Engineer: The target is a bacterial DUF1330 domain-containing protein: MKKKKAIVIISATFRPQGMHTPEFKEYSRRSNANGKAHGGKVLQKFKVLKNLGGGALPHMVMVVEYPSLEHAESTFNSKEYKAILPLRDAALSDVNILTTESINK

The starting binder is a nanobody, numbered sequentially along its chain: QVQLQESGGGLVQAGGSLKLSCTASGLTSSITLMGWFRQIARKKREFVASIWSVDGITNYLDSVKGRFIISRDDAKNTLYLQMNSLKPEDTAVYYCAADLVGGDDENPRLYDYWGQGTQVTVSS

Modelled complex:
Amino acid sequence: MKKKKAIVIISATFRPQGMHTPEFKEYSRRSNANGKAHGGKVLQKFKVLKNLGGGALPHMVMVVEYPSLEHAESTFNSKEYKAILPLRDAALSDVNILTTESINK
Amino acid sequence: QVQLQESGGGLVQAGGSLKLSCTASGLTSSITLMGWFRQIARKKREFVASIWSVDGITNYLDSVKGRFIISRDDAKNTLYLQMNSLKPEDTAVYYCAADLVGGDDENPRLYDYWGQGTQVTVSS
Repeated sequence: MKKKKAIVIISATFRPQGMHTPEFKEYSRRSNANGKAHGGKVLQKFKVLKNLGGGALPHMVMVVEYPSLEHAESTFNSKEYKAILPLRDAALSDVNILTTESINK
Repeated sequence: QVQLQESGGGLVQAGGSLKLSCTASGLTSSITLMGWFRQIARKKREFVASIWSVDGITNYLDSVKGRFIISRDDAKNTLYLQMNSLKPEDTAVYYCAADLVGGDDENPRLYDYWGQGTQVTVSS
């Protein structure tokens, strides 16, 4: 059975000045390398302007495609990803990493 | 805000060399990743080379690997592309690009800032 590609939606909120820190720069490079190693392909990233629903307001959203849900899970459960969590926490106050399935198959 | 300015393009014979420069100004301390892309008319911008600011790790398009060298001079806020053993198929407009957040170093749609481009023409 052919595995369907998986879409991961990531939202992130920077700490004050977090985007300008060496911790964020290292997190960005190492998370990119880890994602690529598991077949991840960033499709797009967005600067968030407003939450018209009035809830949480992340600063950015990134859409990443993986060959399968298993590849996506391996990316974020890897030892390499766990090793960079302190860098993420130093630069970002909030991160959501959401695996998704299309409702309209 | 970041501004990028390329220079160093021109006409060169096959087998020759050129060195491109890209000077960055503005909020340059926030740059995470820089790259070179090239474009032949009516085609998508093609990844050529990239360099990460934090550790200087590089990546190259397979067809230029061993011939092109990307480097930075942090004191001058300048990115370079040394192009050796040039071939007619390297003819293109070359663009410097910068990325603040990170993503996919090979995807031009994910870079935040772009220079105006410099023409490189390789004659046979």

Analyst: All structures and binding changes here are computed predictions, not measurements.

Engineer: The first trial is D55R+D105N. The binder's Asp55, in CDR2, packs against and forms a salt bridge with target Arg29, while Asp105, in CDR3, pairs with target Lys36. What is the predicted effect?

Analyst: Greatly impaired binding, with no reliable pose. Both replacements remove a negative charge facing a positive one, and Arg55 probably adds repulsion, but their shares can't be separated.

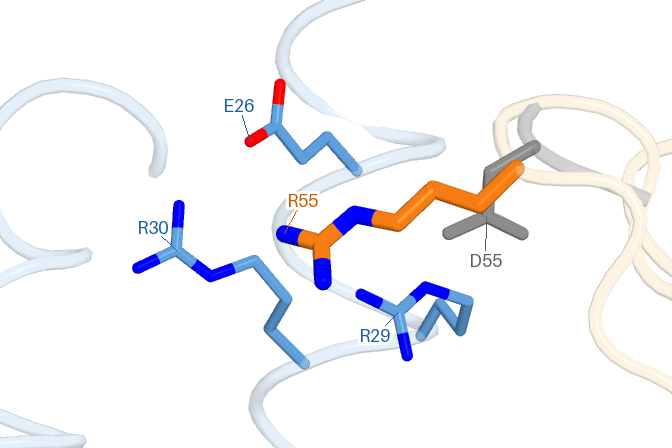
D55R overlaid on the earlier pose near target Glu26, Arg29 and Arg30, with old side chains gray, new ones orange and target residues blue. Dashes in these pictures mark polar contacts in a single prediction; the discussion ignores those that don't recur across predictions.

Engineer: The CDR3 backbone hydrogen-bonds to target Lys45 at Gly102 and to target Asn32 at Gly103. True or false: G102D+G103S is predicted to favor binding.

Analyst: False; it is strongly disfavored, and the model can't place the binder with confidence. The loop may need a glycine's small size or flexibility at one or both positions.

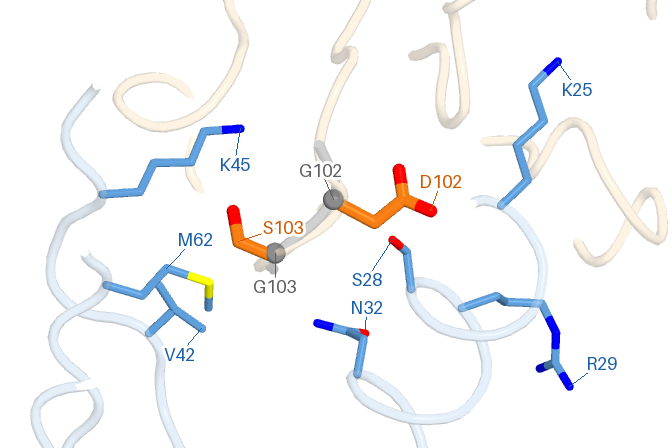
G102D+G103S amid target Ser28, Asn32, Lys45 and Met62.

Engineer: Leu100, in CDR3, only grazes target Met19 and Phe24. Is modelled complex formation favored or disfavored by L100P?

Analyst: Favored, and L100P enters the working design. Pro100 grazes the same residues, so contacts don't explain the gain. Proline restricts the backbone and may hold the loop in a suitable shape.

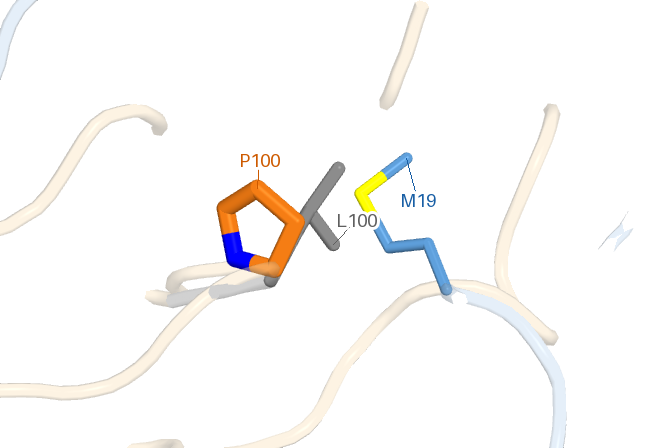
L100P beside target Met19.

Engineer: Back to the binder's Asp55 and its salt bridge with target Arg29. True or false: D55G would boost predicted affinity.

Analyst: False; it goes down. Gly55 makes no lasting target contact. The backbone of binder Val54 gains a hydrogen bond to Arg29, apparently too little to replace the charge pair.

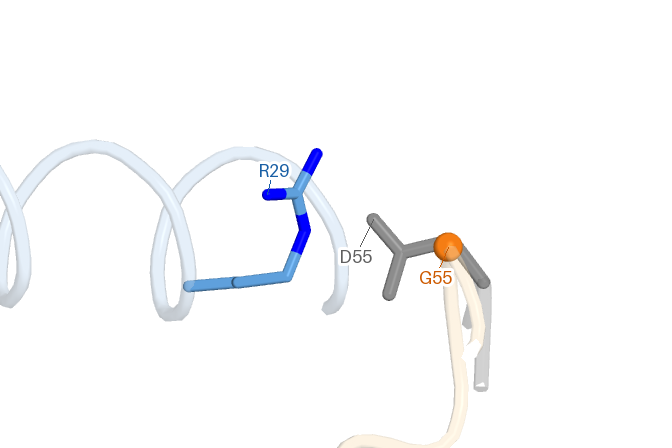
D55G beside target Arg29.

Engineer: In CDR3, Val101 packs against target Met60 and bonds through its backbone to target Ser28, while Gly103 bonds to target Asn32. Is predicted binding preserved, improved or reduced following V101I+G103A?

Analyst: Greatly improved, and both replacements are kept. Those contacts persist, and Ile101 also reaches target Phe14 and Lys45. The backbone bond from binder Gly102 switches from Lys45 to Ser28, and binder Asp112 regains a salt bridge to Lys45 seen in the starting design. Isoleucine's extra carbon plausibly fills a hydrophobic patch, though alanine may contribute too.

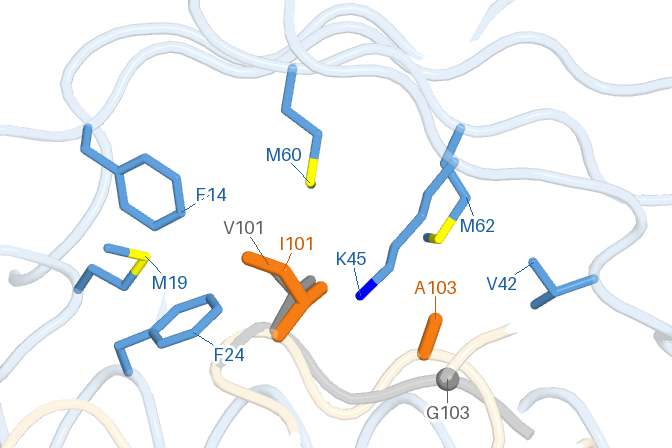
V101I+G103A with target Phe14, Lys45, Met60 and Met62.

Engineer: Leu110, in CDR3, lies against the target strand at Val42, Gln44 and Lys45, with a backbone hydrogen bond to Lys45. How does L110Y fare in the predictions?

Analyst: Binding is severely impaired. Yet Tyr110 keeps those contacts, packs against target Leu43 and hydrogen-bonds to the backbone of Leu43 and Gln44. Binder Ile101 and Arg109 gain contacts too. None of that explains the loss, but it shows that a busier interface needn't be a better one.

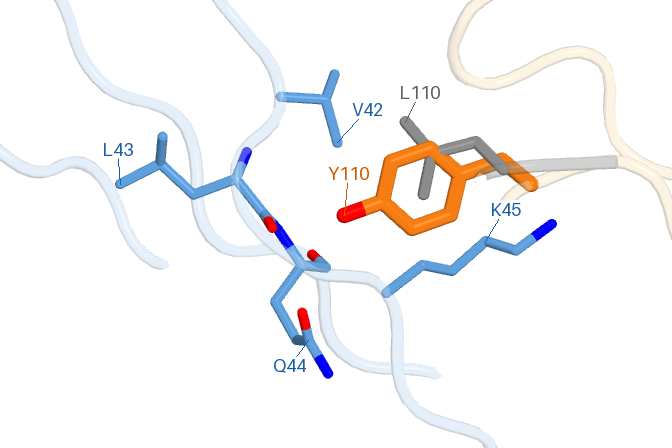
L110Y along target Val42, Leu43, Gln44 and Lys45.

Engineer: Ser29, in CDR1, makes a backbone hydrogen bond to target Lys25, and binder Gly102 makes one to target Ser28. True or false: the model would favor S29T+G102K over the working design.

Analyst: False; predicted binding is far weaker, and no dependable pose emerges. A long, positive side chain near target Lys45 could crowd and repel, although the threonine can't be cleared of blame.

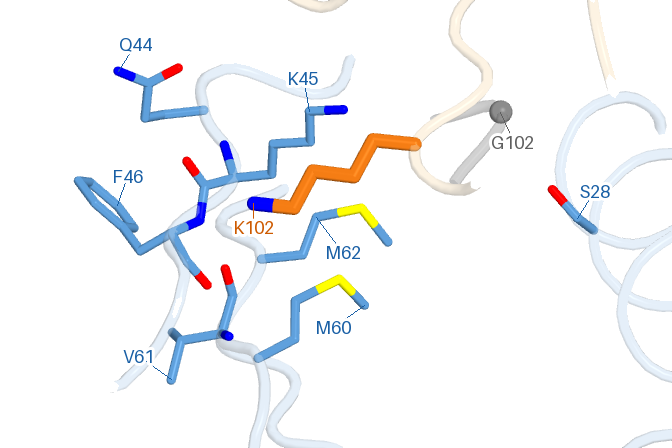
G102K overlaid on the earlier pose near target Ser28, Lys45, Met60 and Met62.

Engineer: Gly56, in CDR2, has no consistent contact with the target. Does G56S favor or disfavor the predicted complex?

Analyst: Neither; it is about the same. Ser56 also stays clear of the target, which probably explains the tolerance. The working design keeps glycine.

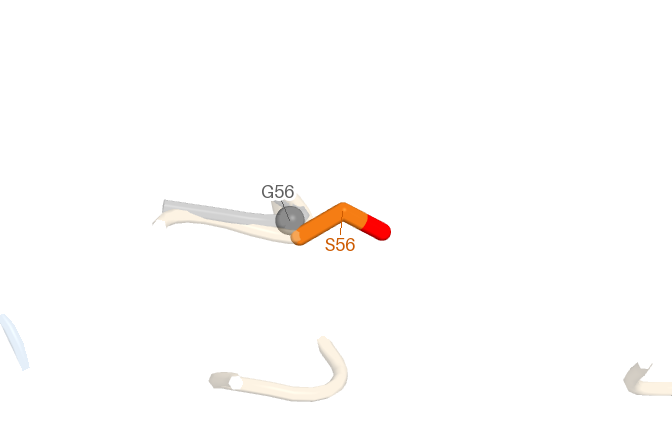
G56S, with no target residue close enough to draw.

Engineer: Ser53, in CDR2, just brushes target Lys25, and binder Asp105 forms a salt bridge with target Lys36. True or false: S53T+D105E would raise predicted affinity.

Analyst: True, and both join the working design. Thr53 still brushes Lys25 and Glu105 keeps the bridge. Meanwhile, binder Ile31 loses a backbone bond to Lys25, and binder Asp104 loses its bridge to Lys36. Glutamate's longer reach might suit the lysine, but the contacts don't account for the gain or show which replacement is responsible.

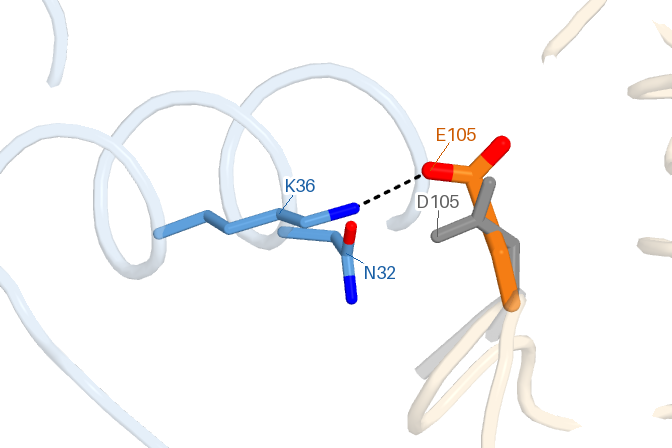
D105E near target Asn32 and Lys36.

Engineer: Ile31, in CDR1, now hardly meets target Lys25, and binder Gly102 only skims target Ser28 and Asn32. Does I31W+G102V preserve, improve or reduce modelled binding?

Analyst: It reduces it sharply. Trp31 stays marginal, while Val102 packs against Ser28 and Asn32. CDR1 gains some packing, but binder Ile101 loses its bond to Ser28 and its contact with target Lys45. Valine may be displacing its neighbor, though tryptophan's part is unknown.

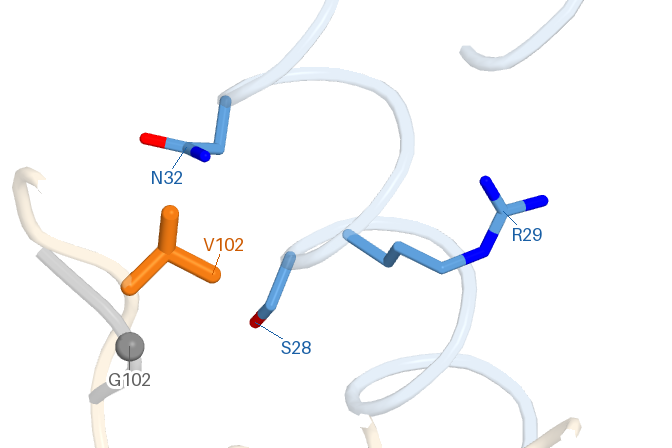
G102V against target Ser28, Arg29 and Asn32.

Engineer: Thr32, in CDR1, rests on target Lys25, and Asp99, in CDR3, forms a salt bridge with target Lys45. What binding outcome is expected for T32Y+D99T?

Analyst: Heavily impaired binding, without a trustworthy pose. Threonine can't supply the charge, and tyrosine may be too bulky beside the target helix. Either could be the cause.

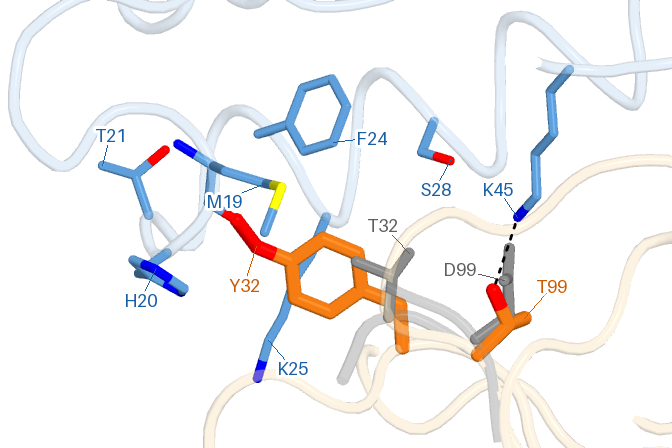
T32Y+D99T near target Phe24, Lys25, Ser28 and Lys45.

Engineer: The binder's Pro100 lightly touches target Met19 and Phe24, and Ala103 has a backbone bond to target Asn32. True or false: restoring the starting residues with P100L+A103G would favor predicted binding.

Analyst: False; it would disfavor it. Leu100 packs against Met19, Gly103 keeps the bond, and binder Gly102 bonds to target Lys45 again. Both replacements allow more backbone freedom, so a looser loop is a plausible cost. That fits the earlier gain from proline, but leaves alanine's own value open.

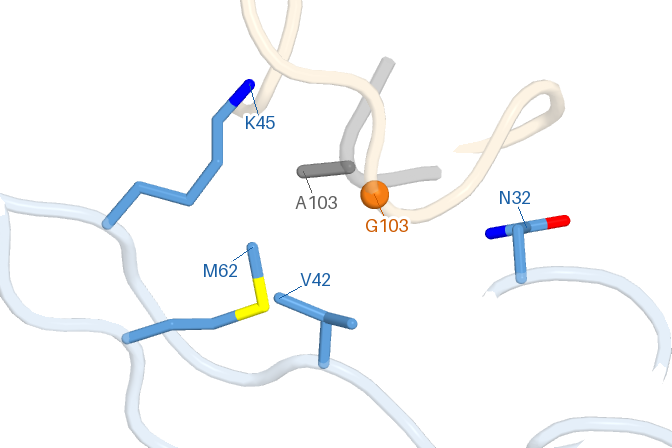
A103G near target Asn32, Val42, Lys45 and Met62.

Engineer: The binder's Ile101 packs against target Phe14, Lys45 and Met60 and bonds to Ser28, while Gly102 sits lightly by target Ser28 and Asn32. Is the computed complex favored or disfavored by I101V+G102M?

Analyst: Strongly disfavored. Val101 packs only against Met60, and its backbone bond moves to Lys45. Met102 contacts target Ser28 and Met62, but binder Asp112 loses its bridge to Lys45. Added bulk at 102 and reduced packing at 101 may both hurt.

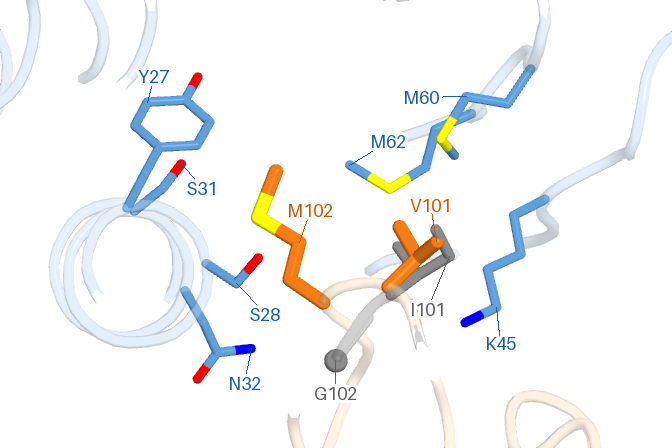
I101V+G102M amid target Ser28, Lys45, Met60 and Met62.

Engineer: In CDR2, Ile57 leans on target Arg29, and Asn59 scarcely reaches target Lys36. True or false: I57L+N59Q would boost expected affinity.

Analyst: False; it stays roughly level, and neither is kept. Leu57 and Gln59 make the same contacts, and binder Val54 adds packing against Arg29. These conservative replacements seem to preserve the chemistry that matters.

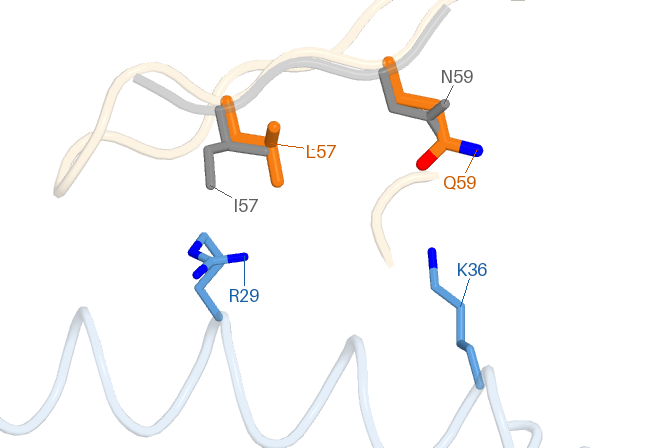
I57L+N59Q beside target Arg29 and Lys36.

Engineer: The binder's Asp99 pairs with target Lys45, while Leu110 packs against target Val42 and Gln44 and bonds through its backbone to Lys45. Is predicted binding preserved, improved or reduced by D99G+L110F?

Analyst: Greatly reduced, and the pose becomes uncertain. This echoes the earlier losses on removing Asp99 and on putting a ring at 110, without distinguishing the two.

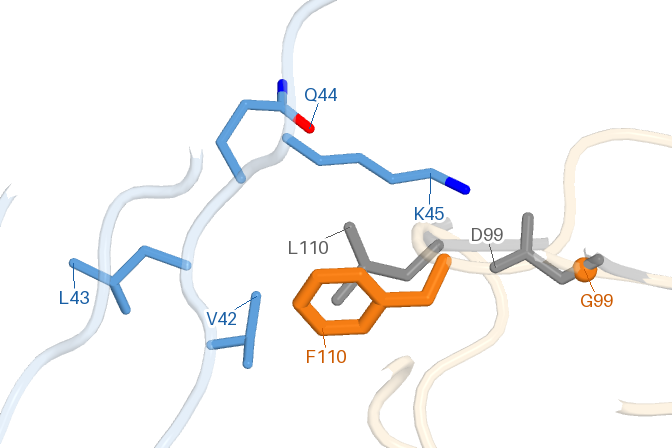
D99G+L110F overlaid on the earlier pose along target Val42, Leu43, Gln44 and Lys45.

Engineer: The binder's Gly102 makes only glancing contact with target Ser28 and Asn32. How would you characterize predicted binding with G102S alone?

Analyst: Badly impaired. Ser102 just grazes Asn32. Binder Ile101 loses its bond to Ser28 and its packing against target Lys45, instead touching target Met19 and bonding to Lys45. Since even serine disturbs the loop, this position probably needs glycine's lack of a side chain or its unusual backbone angles. That fits the losses with aspartate, lysine, valine and methionine here.

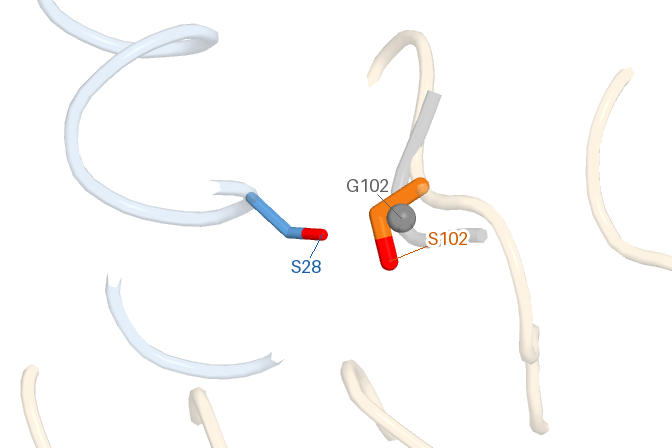
G102S beside target Ser28.

Engineer: The binder's Asp55 still packs against target Arg29 and forms its salt bridge. True or false: D55Q would favor binding in the model.

Analyst: False; it would strongly disfavor it. Gln55 hydrogen-bonds to target Glu26 and Arg29 and packs against Glu26, a contact that binder Val54 loses. Neutral hydrogen bonds apparently can't replace the negative charge, consistent with the glycine and arginine variants. The contacts don't settle why glutamine costs more than glycine.

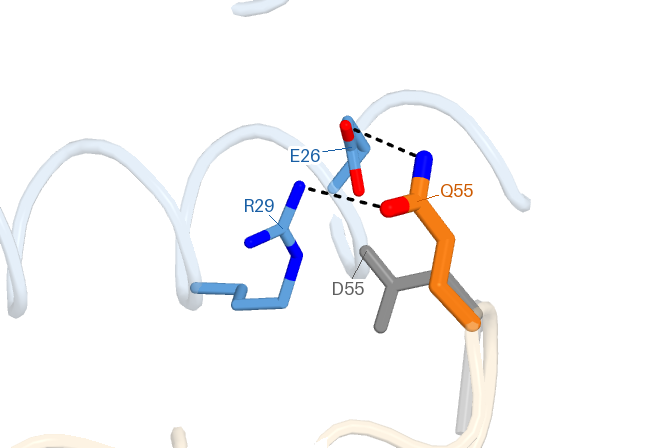
D55Q beside target Glu26 and Arg29.

Engineer: Which design comes out best overall?

Analyst: The one carrying S53T+L100P+V101I+G103A+D105E, predicted to bind far better than the start, with a confidently modelled interface: QVQLQESGGGLVQAGGSLKLSCTASGLTSSITLMGWFRQIARKKREFVASIWTVDGITNYLDSVKGRFIISRDDAKNTLYLQMNSLKPEDTAVYYCAADPIGADEENPRLYDYWGQGTQVTVSS

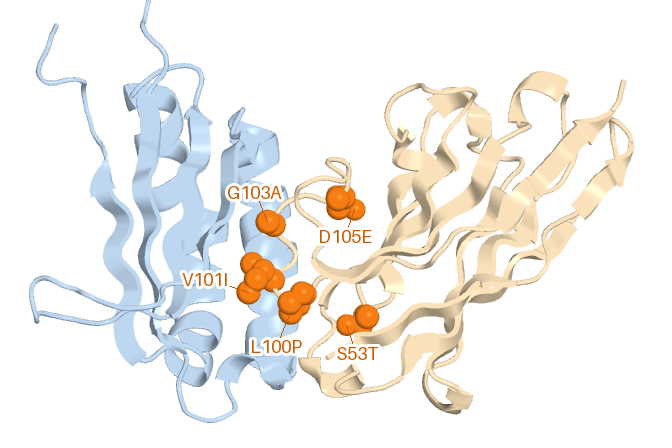
The final complex, with the target pale blue, the binder pale orange and side chains that differ from the start as orange spheres.

Engineer: What does this target want from a binder?

Analyst: The predictions favor acidic side chains facing its positive residues: Asp55 for target Arg29, Asp99 and Asp112 for target Lys45, and Glu105 and Glu106 for target Lys36. Only Asp55 has single replacements to support it.

They also favor well-fitted hydrophobic side chains, with Ile101 against target Phe14 and Met60, and Leu110 against target Val42 and Gln44. The binder's Trp52, Val54 and Ile57 cover the helix around target Arg29, and CDR1 meets target His20 and Lys25, though most of these contacts are untested individually. In CDR3, the predictions prefer proline at 100 and glycine at 102, with Ala103 bonding through its backbone to target Asn32.

Binder positions 56, 57 and 59 appear to tolerate conservative replacements. What the predictions advise against is removing the charge at 55 or probably 99, placing an aromatic ring at 110, or adding a side chain at 102, even when doing so creates new contacts.